The target is the CRISPR system Cms protein Csm2, from Cyanophyceae.

Target sequence: MTQTPIPRNSEDITVTMVNKIDKFTLGFQEYDIRELVNHTEKLGQQLVTKQLKTNQIRKFLDAVKRLKSKLDKSETRDFSVIKDDLVLLRPQLAYAAARQQKNNKDLGPVAPFKQVLEAAIKQVDTTKDFDRFVQLVESIIAYHKAAGGQDQ

Starting binder: DDEAEEFLDSLTGVEFARMFIRYALENPDHSYEFIYNIAKALYDIYEDEMTPEEREAFLRLIARLDELRRRE

A model of the two together, with the target as the first chain:
Amino acid sequence: MTQTPIPRNSEDITVTMVNKIDKFTLGFQEYDIRELVNHTEKLGQQLVTKQLKTNQIRKFLDAVKRLKSKLDKSETRDFSVIKDDLVLLRPQLAYAAARQQKNNKDLGPVAPFKQVLEAAIKQVDTTKDFDRFVQLVESIIAYHKAAGGQDQ
Amino acid sequence: DDEAEEFLDSLTGVEFARMFIRYALENPDHSYEFIYNIAKALYDIYEDEMTPEEREAFLRLIARLDELRRRE
């Protein structure tokens, strides 16, 4: 096998993930865990390449962990306990991305993270969906750090 | 196949972290440096959910990965 210099014909992992998520009919739990891990490895690398800093997304991890704790402490462990709280992440993601956008071709370093999470949140309606969503967020952050992502 | 053996909603965060590391080790393209950085990130994420015994085991794994990456 020869690794010739390939013209920039980038497979955009963000587009791949969003398209896959948008096709789910039973919710985010449909995201196969091995495939999710493989995809988030590529996304983490893309985010490092775009120079995303961990501190720019830490608040979203913290918010998701708070929702997980609230759900785990509830009597029913039913998604309805946190449903409205989760939806409120969407405007926060949108604002973070809008602040970085310079033009239609430079959406900023947080945009791939926002695009994937927004697509995923739309598919979270049950506790099983949310548990998989937590895994998505944690995997992105773990791989971003592993790929060399800096805190600041 | 692992789906058929799992309880509904059975994965805890610590269990996911172990699966994550095992899966990372299965890929021969992953260096020990890369897996070491994953393990450190997962420890930071899941430390508050771990028992003292789980923390100790995880820290031993990190130390072993640190040793392996230095020989790489």
């Amino acid at each position: 096998m020869t690794q010739t210099p390939i013209p920039r014909n980038s497979e955009d992992i963000t587009v791949t993930m969003v398209n896959k998520i948008d096709k789910f009919t039973l919710g985010f739990q449909e995201y196969d865990i091995r495939e999710l891990v493989n995809h988030t490895e590529k996304l983490g690398q893309q985010l490092v390449t775009k120079q995303l800093k961990t501190n720019q997304i830490r608040k979203f991890l913290d918010a998701v962990k708070r929702l997980k704790s609230k759900l785990d402490k509830s009597e029913t462990r039913d998604f309805s306990v946190i449903k409205d709280d989760l939806v409120l992440l969407r405007p926060q993601l949108a604002y973070a991305a809008a602040r970085q956008q310079k033009n239609n071709k430079d959406l900023g370093p947080v945009a791939p993270f926002k695009q994937v999470l927004e697509a995923a949140i739309k598919q979270v309606d049950t506790t099983k969906d949310f548990d998989r969503f937590v895994q998505l967020v944690e995997s992105i952050i773990a791989y971003h750090k592993a790929a060399g992502g800096q805190d600041q | 196949d692992d789906e058929a053996e799992e309880f509904l909603d059975s994965l805890t965060g610590v269990e996911f972290a172990r699966m994550f590391i095992r899966y990372a080790l299965e890929n021969p393209d992953h260096s020990y440096e890369f897996i070491y950085n994953i393990a450190k990130a997962l420890y930071d994420i899941y430390e508050d959910e771990m028992t003292p015994e789980e923390r100790e085991a995880f820290l031993r794994l990190i130390a072993r990965l640190d040793e392996l990456r230095r020989r790489e």

All structures and outcomes here are computed predictions, and none has been tested in the lab.

What happens when the binder's isoleucine 38, in helix 3, is changed to leucine?

Prediction: The mutation is predicted to stabilize the complex. The starting binder has no reliable placement on the target, whereas this design settles with Leu38 against the target's Ala142, Tyr143 and Ala146. Leucine branches farther from the backbone than isoleucine, which may suit this largely nonpolar patch. This design becomes the baseline, the best so far, on which the next is built.

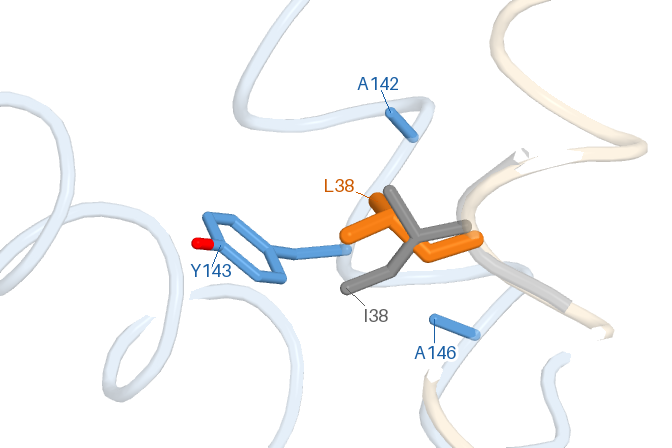
Isoleucine 38 to leucine beside the target's Ala142, Tyr143 and Ala146, with the old side chain gray, the new one orange and target residues blue. Here and below, any dashes link polar atoms that lie close in one sampled model; a bond that most other predictions lack is treated as absent in the text.

What about alanine 41 to glycine, in the same helix?

Prediction: The computed stability hardly moves. Ala41 rests on the target's Ala142 and Lys145, while glycine only grazes Lys145. The binder's Ile45 gains contact with the target's Ile141, perhaps offsetting the missing methyl group. The baseline stays.

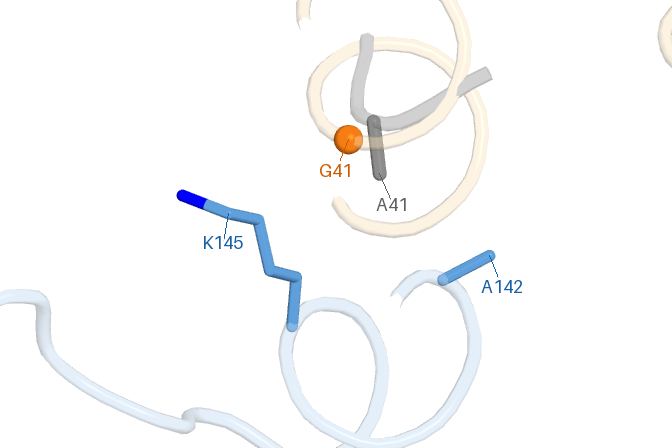
Alanine 41 to glycine, with the target's Ala142 and Lys145.

How does the binder respond to tyrosine 23 to arginine, in helix 2?

Prediction: Arginine is expected to stabilize the complex. Tyr23 lies against the target's Arg34 and hydrogen bonds to it. Arg23 instead leans on the target's Val37 and hydrogen bonds to its Asn38, and the binder's Phe34 trades the target's Glu41 for Ala147. A long carbon stem with a polar tip plausibly suits this mixed surface. Arg23 joins the baseline.

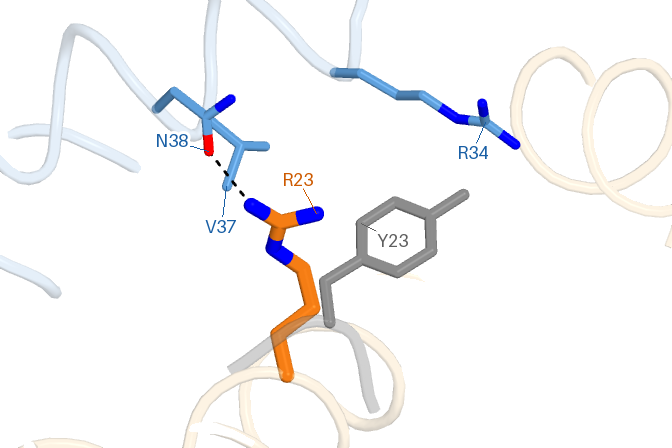
Tyrosine 23 to arginine, with the target's Arg34, Val37 and Asn38.

What comes of pairing glutamate 5 to tyrosine, in helix 1, with leucine 38 to methionine?

Prediction: The pair is predicted to destabilize the complex. Tyr5 sits against the target's Arg34, which glutamate only brushes. Met38 keeps the target's Tyr143 and Ala146 but misses Ala142, as do the binder's Ala41 and Ile45, and its Phe16 leaves the target's Val37. Looser packing could explain the decline, though neither mutation is isolated. Both are dropped.

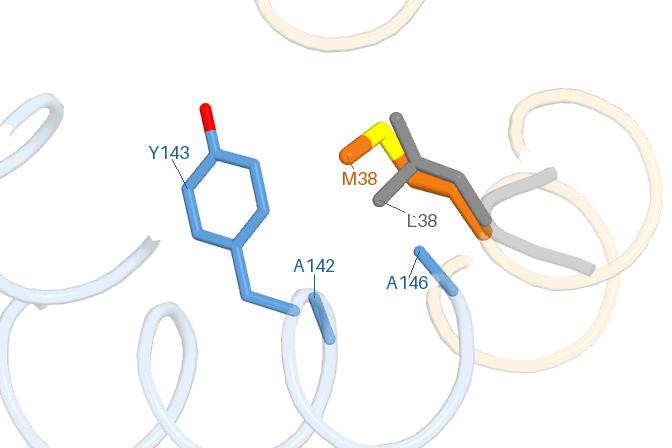
Leucine 38 to methionine, with the target's Ala142, Tyr143 and Ala146.

And leucine 8 to threonine, in helix 1, together with leucine 38 to alanine?

Prediction: This design is modelled to destabilize the complex sharply. Position 8 shifts from the target's Arg34 to its Ile33. Ala38 loses the target's Tyr143 and scarcely reaches Ala142 and Ala146, suggesting it is too small for the patch. The binder's Glu49 also loses its salt bridge to the target's Lys65, and Arg23 moves near the like-charged target Arg34. The baseline is unchanged.

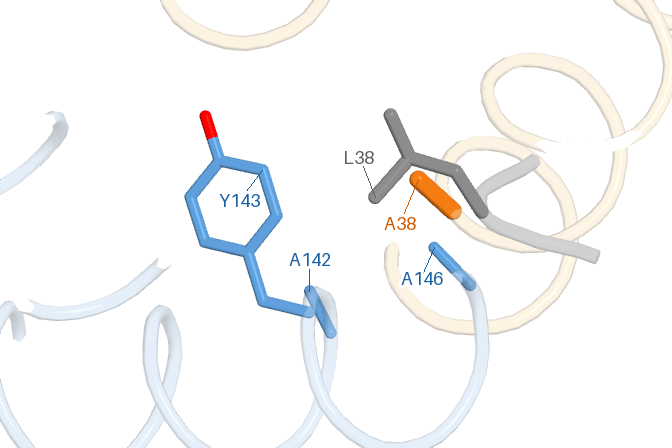
Leucine 38 to alanine, with the target's Ala142, Tyr143 and Ala146.

What if glutamate 5 to arginine accompanies leucine 38 to alanine?

Prediction: Strong destabilization is predicted, and the binder can no longer be placed with confidence. Removing leucine's bulk from the target's Ala142, Tyr143 and Ala146 is a likely cause, but Arg5 could also be repelled by the target's nearby Arg34. Neither mutation is kept.

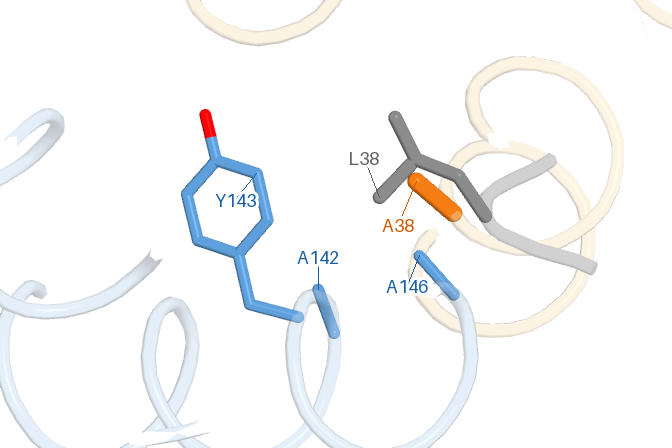
Leucine 38 to alanine, near the target's Ala142, Tyr143 and Ala146.

What is the effect of tyrosine 46 to phenylalanine, in helix 3?

Prediction: The change is predicted to stabilize the complex greatly. Tyr46 lies against the target's Glu138 and hydrogen bonds to it, and Phe46 keeps the packing without the bond. The contacts do not explain so large a gain, although a hydroxyl can cost more to pull out of water than its hydrogen bond repays. Phe46 enters the baseline.

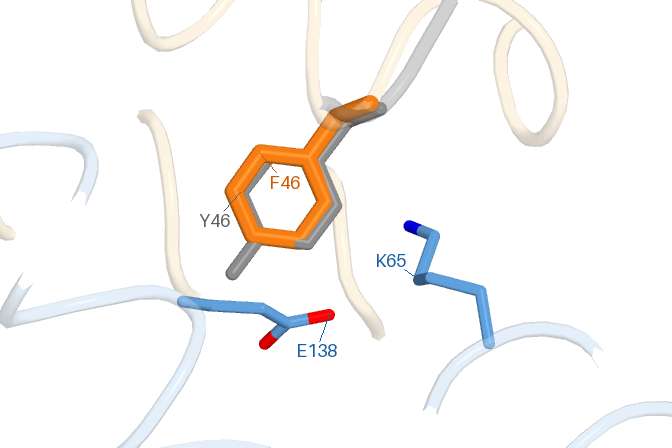
Tyrosine 46 to phenylalanine, with the target's Lys65 and Glu138.

How do isoleucine 45 to asparagine and phenylalanine 46 to histidine fare together?

Prediction: They are expected to destabilize the complex severely, leaving no dependable binding arrangement. In the baseline, Ile45 nestles against the target's Glu138, Ile141 and Ala142 and makes a backbone hydrogen bond with Lys65, while Phe46 covers Glu138. Two polar replacements probably weaken this packing, though their shares cannot be separated. The baseline holds.

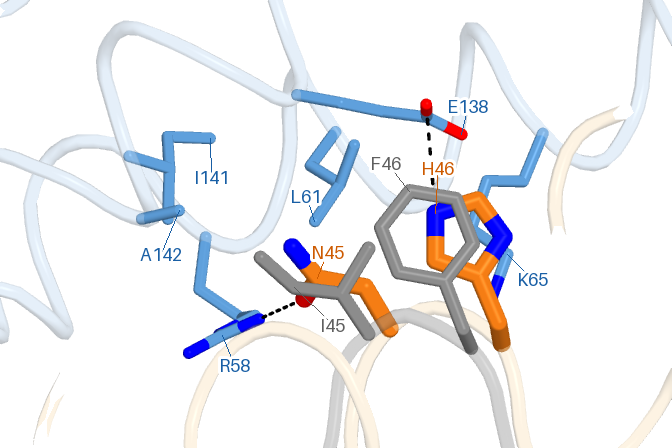
Isoleucine 45 to asparagine and phenylalanine 46 to histidine, with target residues including Lys65, Glu138, Ile141 and Ala142.

What does phenylalanine 46 to valine do on its own?

Prediction: Valine is predicted to destabilize the complex heavily, and the binder's position becomes uncertain. It is nonpolar like phenylalanine, but may be too short to cover the target's Glu138, and its branched shape is less comfortable in a helix. Phe46 stays.

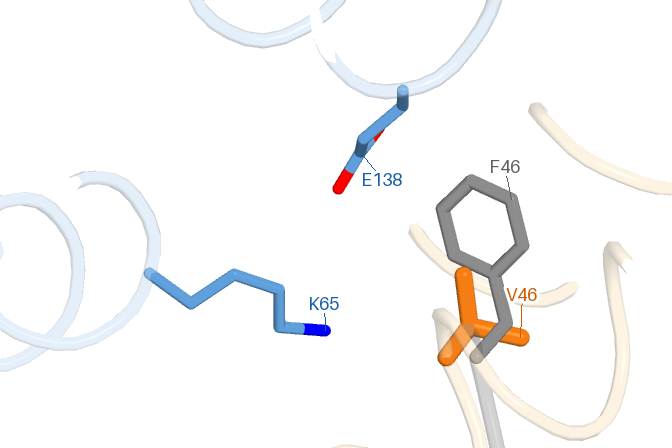
Phenylalanine 46 to valine, with the target's Lys65 and Glu138.

And phenylalanine 46 to arginine?

Prediction: The modelled complex is destabilized. Arg46 still lies along the target's Glu138 and adds a salt bridge to it. Other contacts rearrange: the binder's Asp48 pairs with the target's Lys65, but Asp9 loses its salt bridge to the target's Arg132, and Leu8 and Phe16 leave the target's Ile33 and Val37. Among the residues tried here, a large nonpolar ring seems to serve better than a polar partner for Glu138. Arginine is not kept.

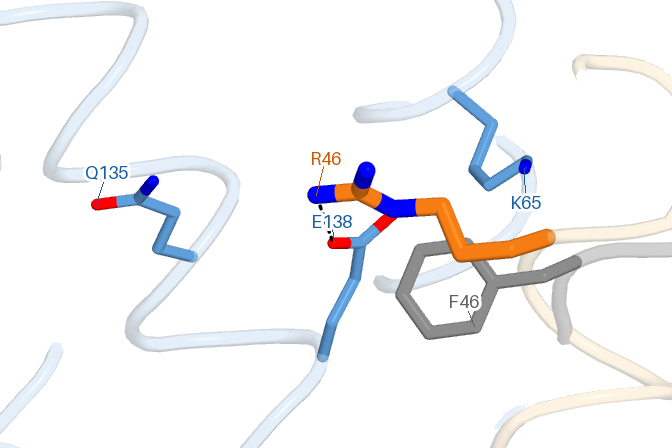
Phenylalanine 46 to arginine, with the target's Lys65, Gln135 and Glu138.

What happens with isoleucine 45 to leucine?

Prediction: This swap is predicted to destabilize the complex. Leu45 retains the backbone hydrogen bond with the target's Lys65 and the contacts with Glu138 and Ala142, but exchanges Ile141 for Leu61. The binder's Asp44 and Glu49 lose their salt bridges to the target's Arg58 and Lys65, and Phe16 slips off the target's Val37. The different branching may nudge helix 3 out of position. Ile45 remains.

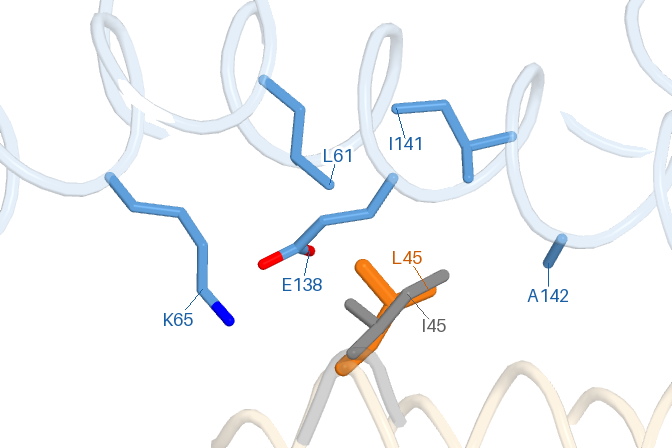
Isoleucine 45 to leucine, with the target's Leu61, Lys65, Glu138, Ile141 and Ala142.

How does leucine 38 to alanine combine with glutamate 49 to glutamine, both in helix 3?

Prediction: The combination is expected to destabilize the complex markedly, with no trustworthy placement of the binder. Glutamine removes a negative charge near the target's Glu138, but cannot form Glu49's salt bridge with Lys65. Every design with Ala38 has fared much worse, which points to the lost leucine packing, although alanine is never tried alone. The baseline stands.

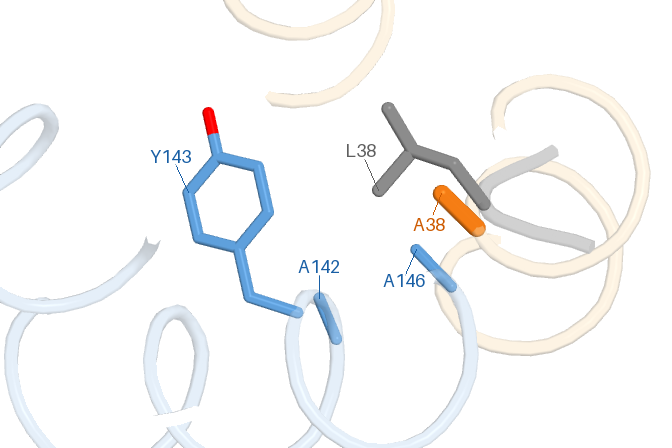
Leucine 38 to alanine, with the variant laid onto the earlier design's pose beside the target's Ala142, Tyr143 and Ala146.

What about phenylalanine 20 to isoleucine, in helix 2, along with isoleucine 45 to glutamate?

Prediction: The predicted stability is about the same. Ile20 keeps the target's Val37 and Tyr143 but gives up Ser139, which the binder's Phe16 picks up. Glu45 loses the target's Lys65, Glu138 and Ile141, yet lies against Leu61 and Ala142 and hydrogen bonds to the Ala142 backbone. The binder's Arg23 loses its links to the target's Val37, Glu41 and Tyr143. Gains and losses may cancel, and neither mutation is adopted.

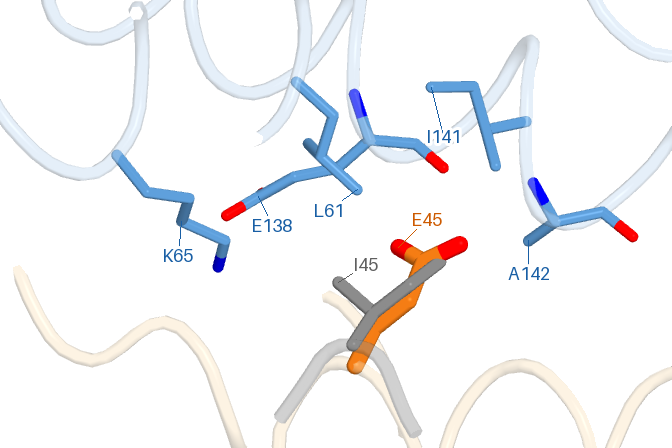
Isoleucine 45 to glutamate, with the target's Leu61, Lys65, Glu138, Ile141 and Ala142.

What follows from phenylalanine 20 to methionine plus alanine 41 to glycine?

Prediction: Together they are predicted to stabilize the complex. Met20 meets the target's Val37, Ser139 and Tyr143 just as phenylalanine does, while Gly41 gives up Ala142 and only skims Lys145. The binder's Phe16, Phe34 and Leu42 gain the target's Ser139, Glu41 and Ala142, respectively, although Arg23 loses Val37 and its salt bridge to Glu41. A flexible methionine may let the helices settle differently, but glycine's neutral result came in an earlier background, so the credit is uncertain. Both go into the baseline.

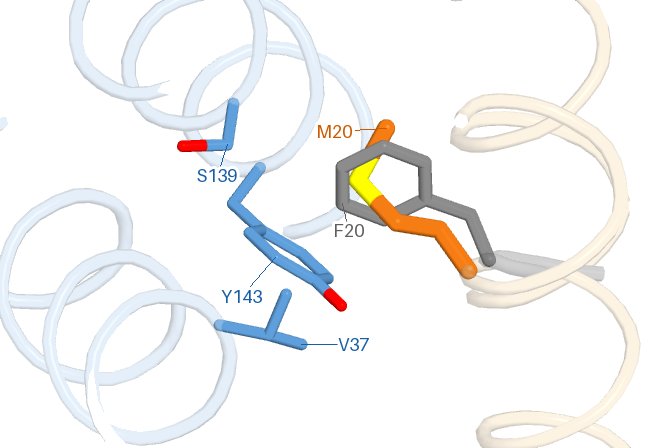
Phenylalanine 20 to methionine, with the target's Val37, Ser139 and Tyr143.

How does glutamate 33 to lysine, in the binder's helix 3, play out?

Prediction: The charge reversal leaves the computed stability essentially unchanged. Neither side chain makes lasting contact with the target, which probably explains the indifference. Glu33 is retained.

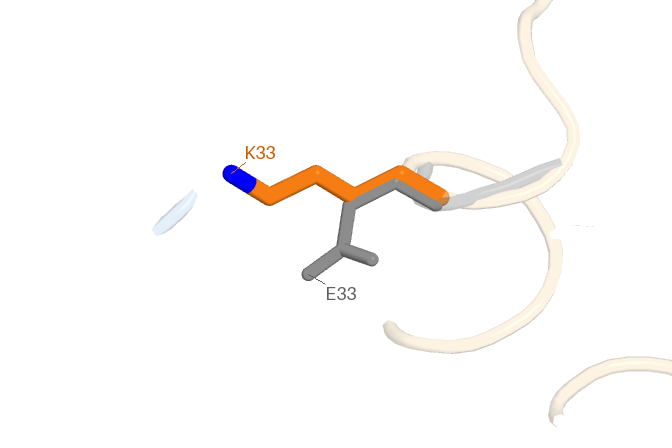
Glutamate 33 to lysine, with no target residue close enough to be drawn.

What do serine 10 to lysine, in helix 1, and threonine 12 to lysine, in the following loop, do together?

Prediction: The pair is expected to stabilize the complex. Thr12 only grazes the target's Gln135, and neither Ser10 nor either lysine touches the target consistently. Elsewhere, the binder's Met19 and Arg23 close in on the target's Val37, and Arg23 also on its Asn38. Any benefit is presumably indirect, and the contacts do not reveal its cause. Both lysines are carried forward.

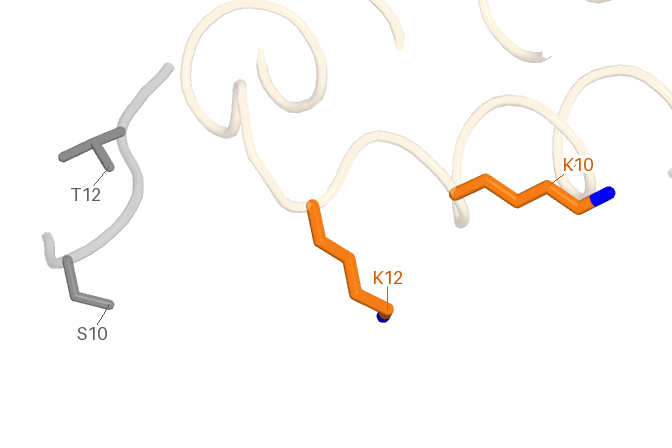
Serine 10 to lysine and threonine 12 to lysine, with the old binder laid onto the new pose and no target residue close enough to be drawn.

This design is the best overall. It carries Lys10, Lys12, Met20, Arg23, Leu38, Gly41 and Phe46, has a confidently modelled interface, and is predicted to form a far more stable complex than the starting binder.

Final binder: DDEAEEFLDKLKGVEFARMMIRRALENPDHSYEFIYNLAKGLYDIFEDEMTPEEREAFLRLIARLDELRRRE

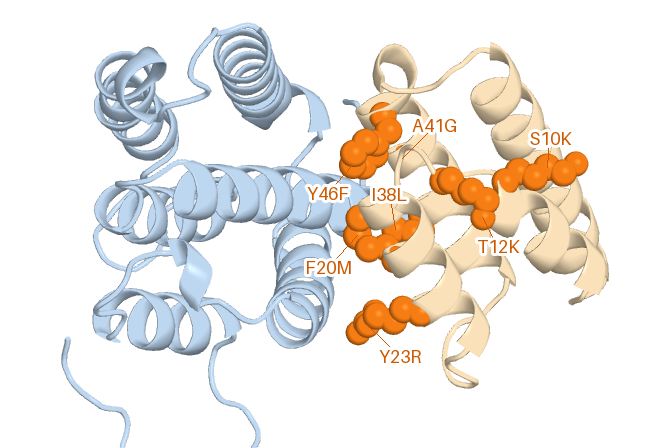
The whole final complex, with the target pale blue, the binder pale orange and side chains that differ from the start shown as orange spheres.

For this target, the predictions favor a largely nonpolar face built from binder helices 2 and 3. Helix 3 wants leucine at 38 against the target's Ala142, Tyr143 and Ala146, and phenylalanine at 46 over Glu138. Isoleucine at 45, reaching the target's Ile141 and Ala142, does better than leucine, although glutamate is tolerated alongside Ile20. In helix 2, the binder's Phe16, Met19 and Met20 gather around the target's Val37.

Polar contacts complete the modelled interface. Arginine at 23 hydrogen bonds to the target's Asn38 and Tyr143 and forms a salt bridge with its Glu41, while the binder's Glu49 pairs with the target's Lys65 and Lys68. Binder position 41 accepts alanine or glycine, and position 33 either charge.

The predictions argue against isoleucine at 38, against combinations that put alanine or methionine there, and against small or polar side chains at 46. At that position, even a hydrogen bond or salt bridge to the target's Glu138 is predicted to do less well than a plain phenyl ring.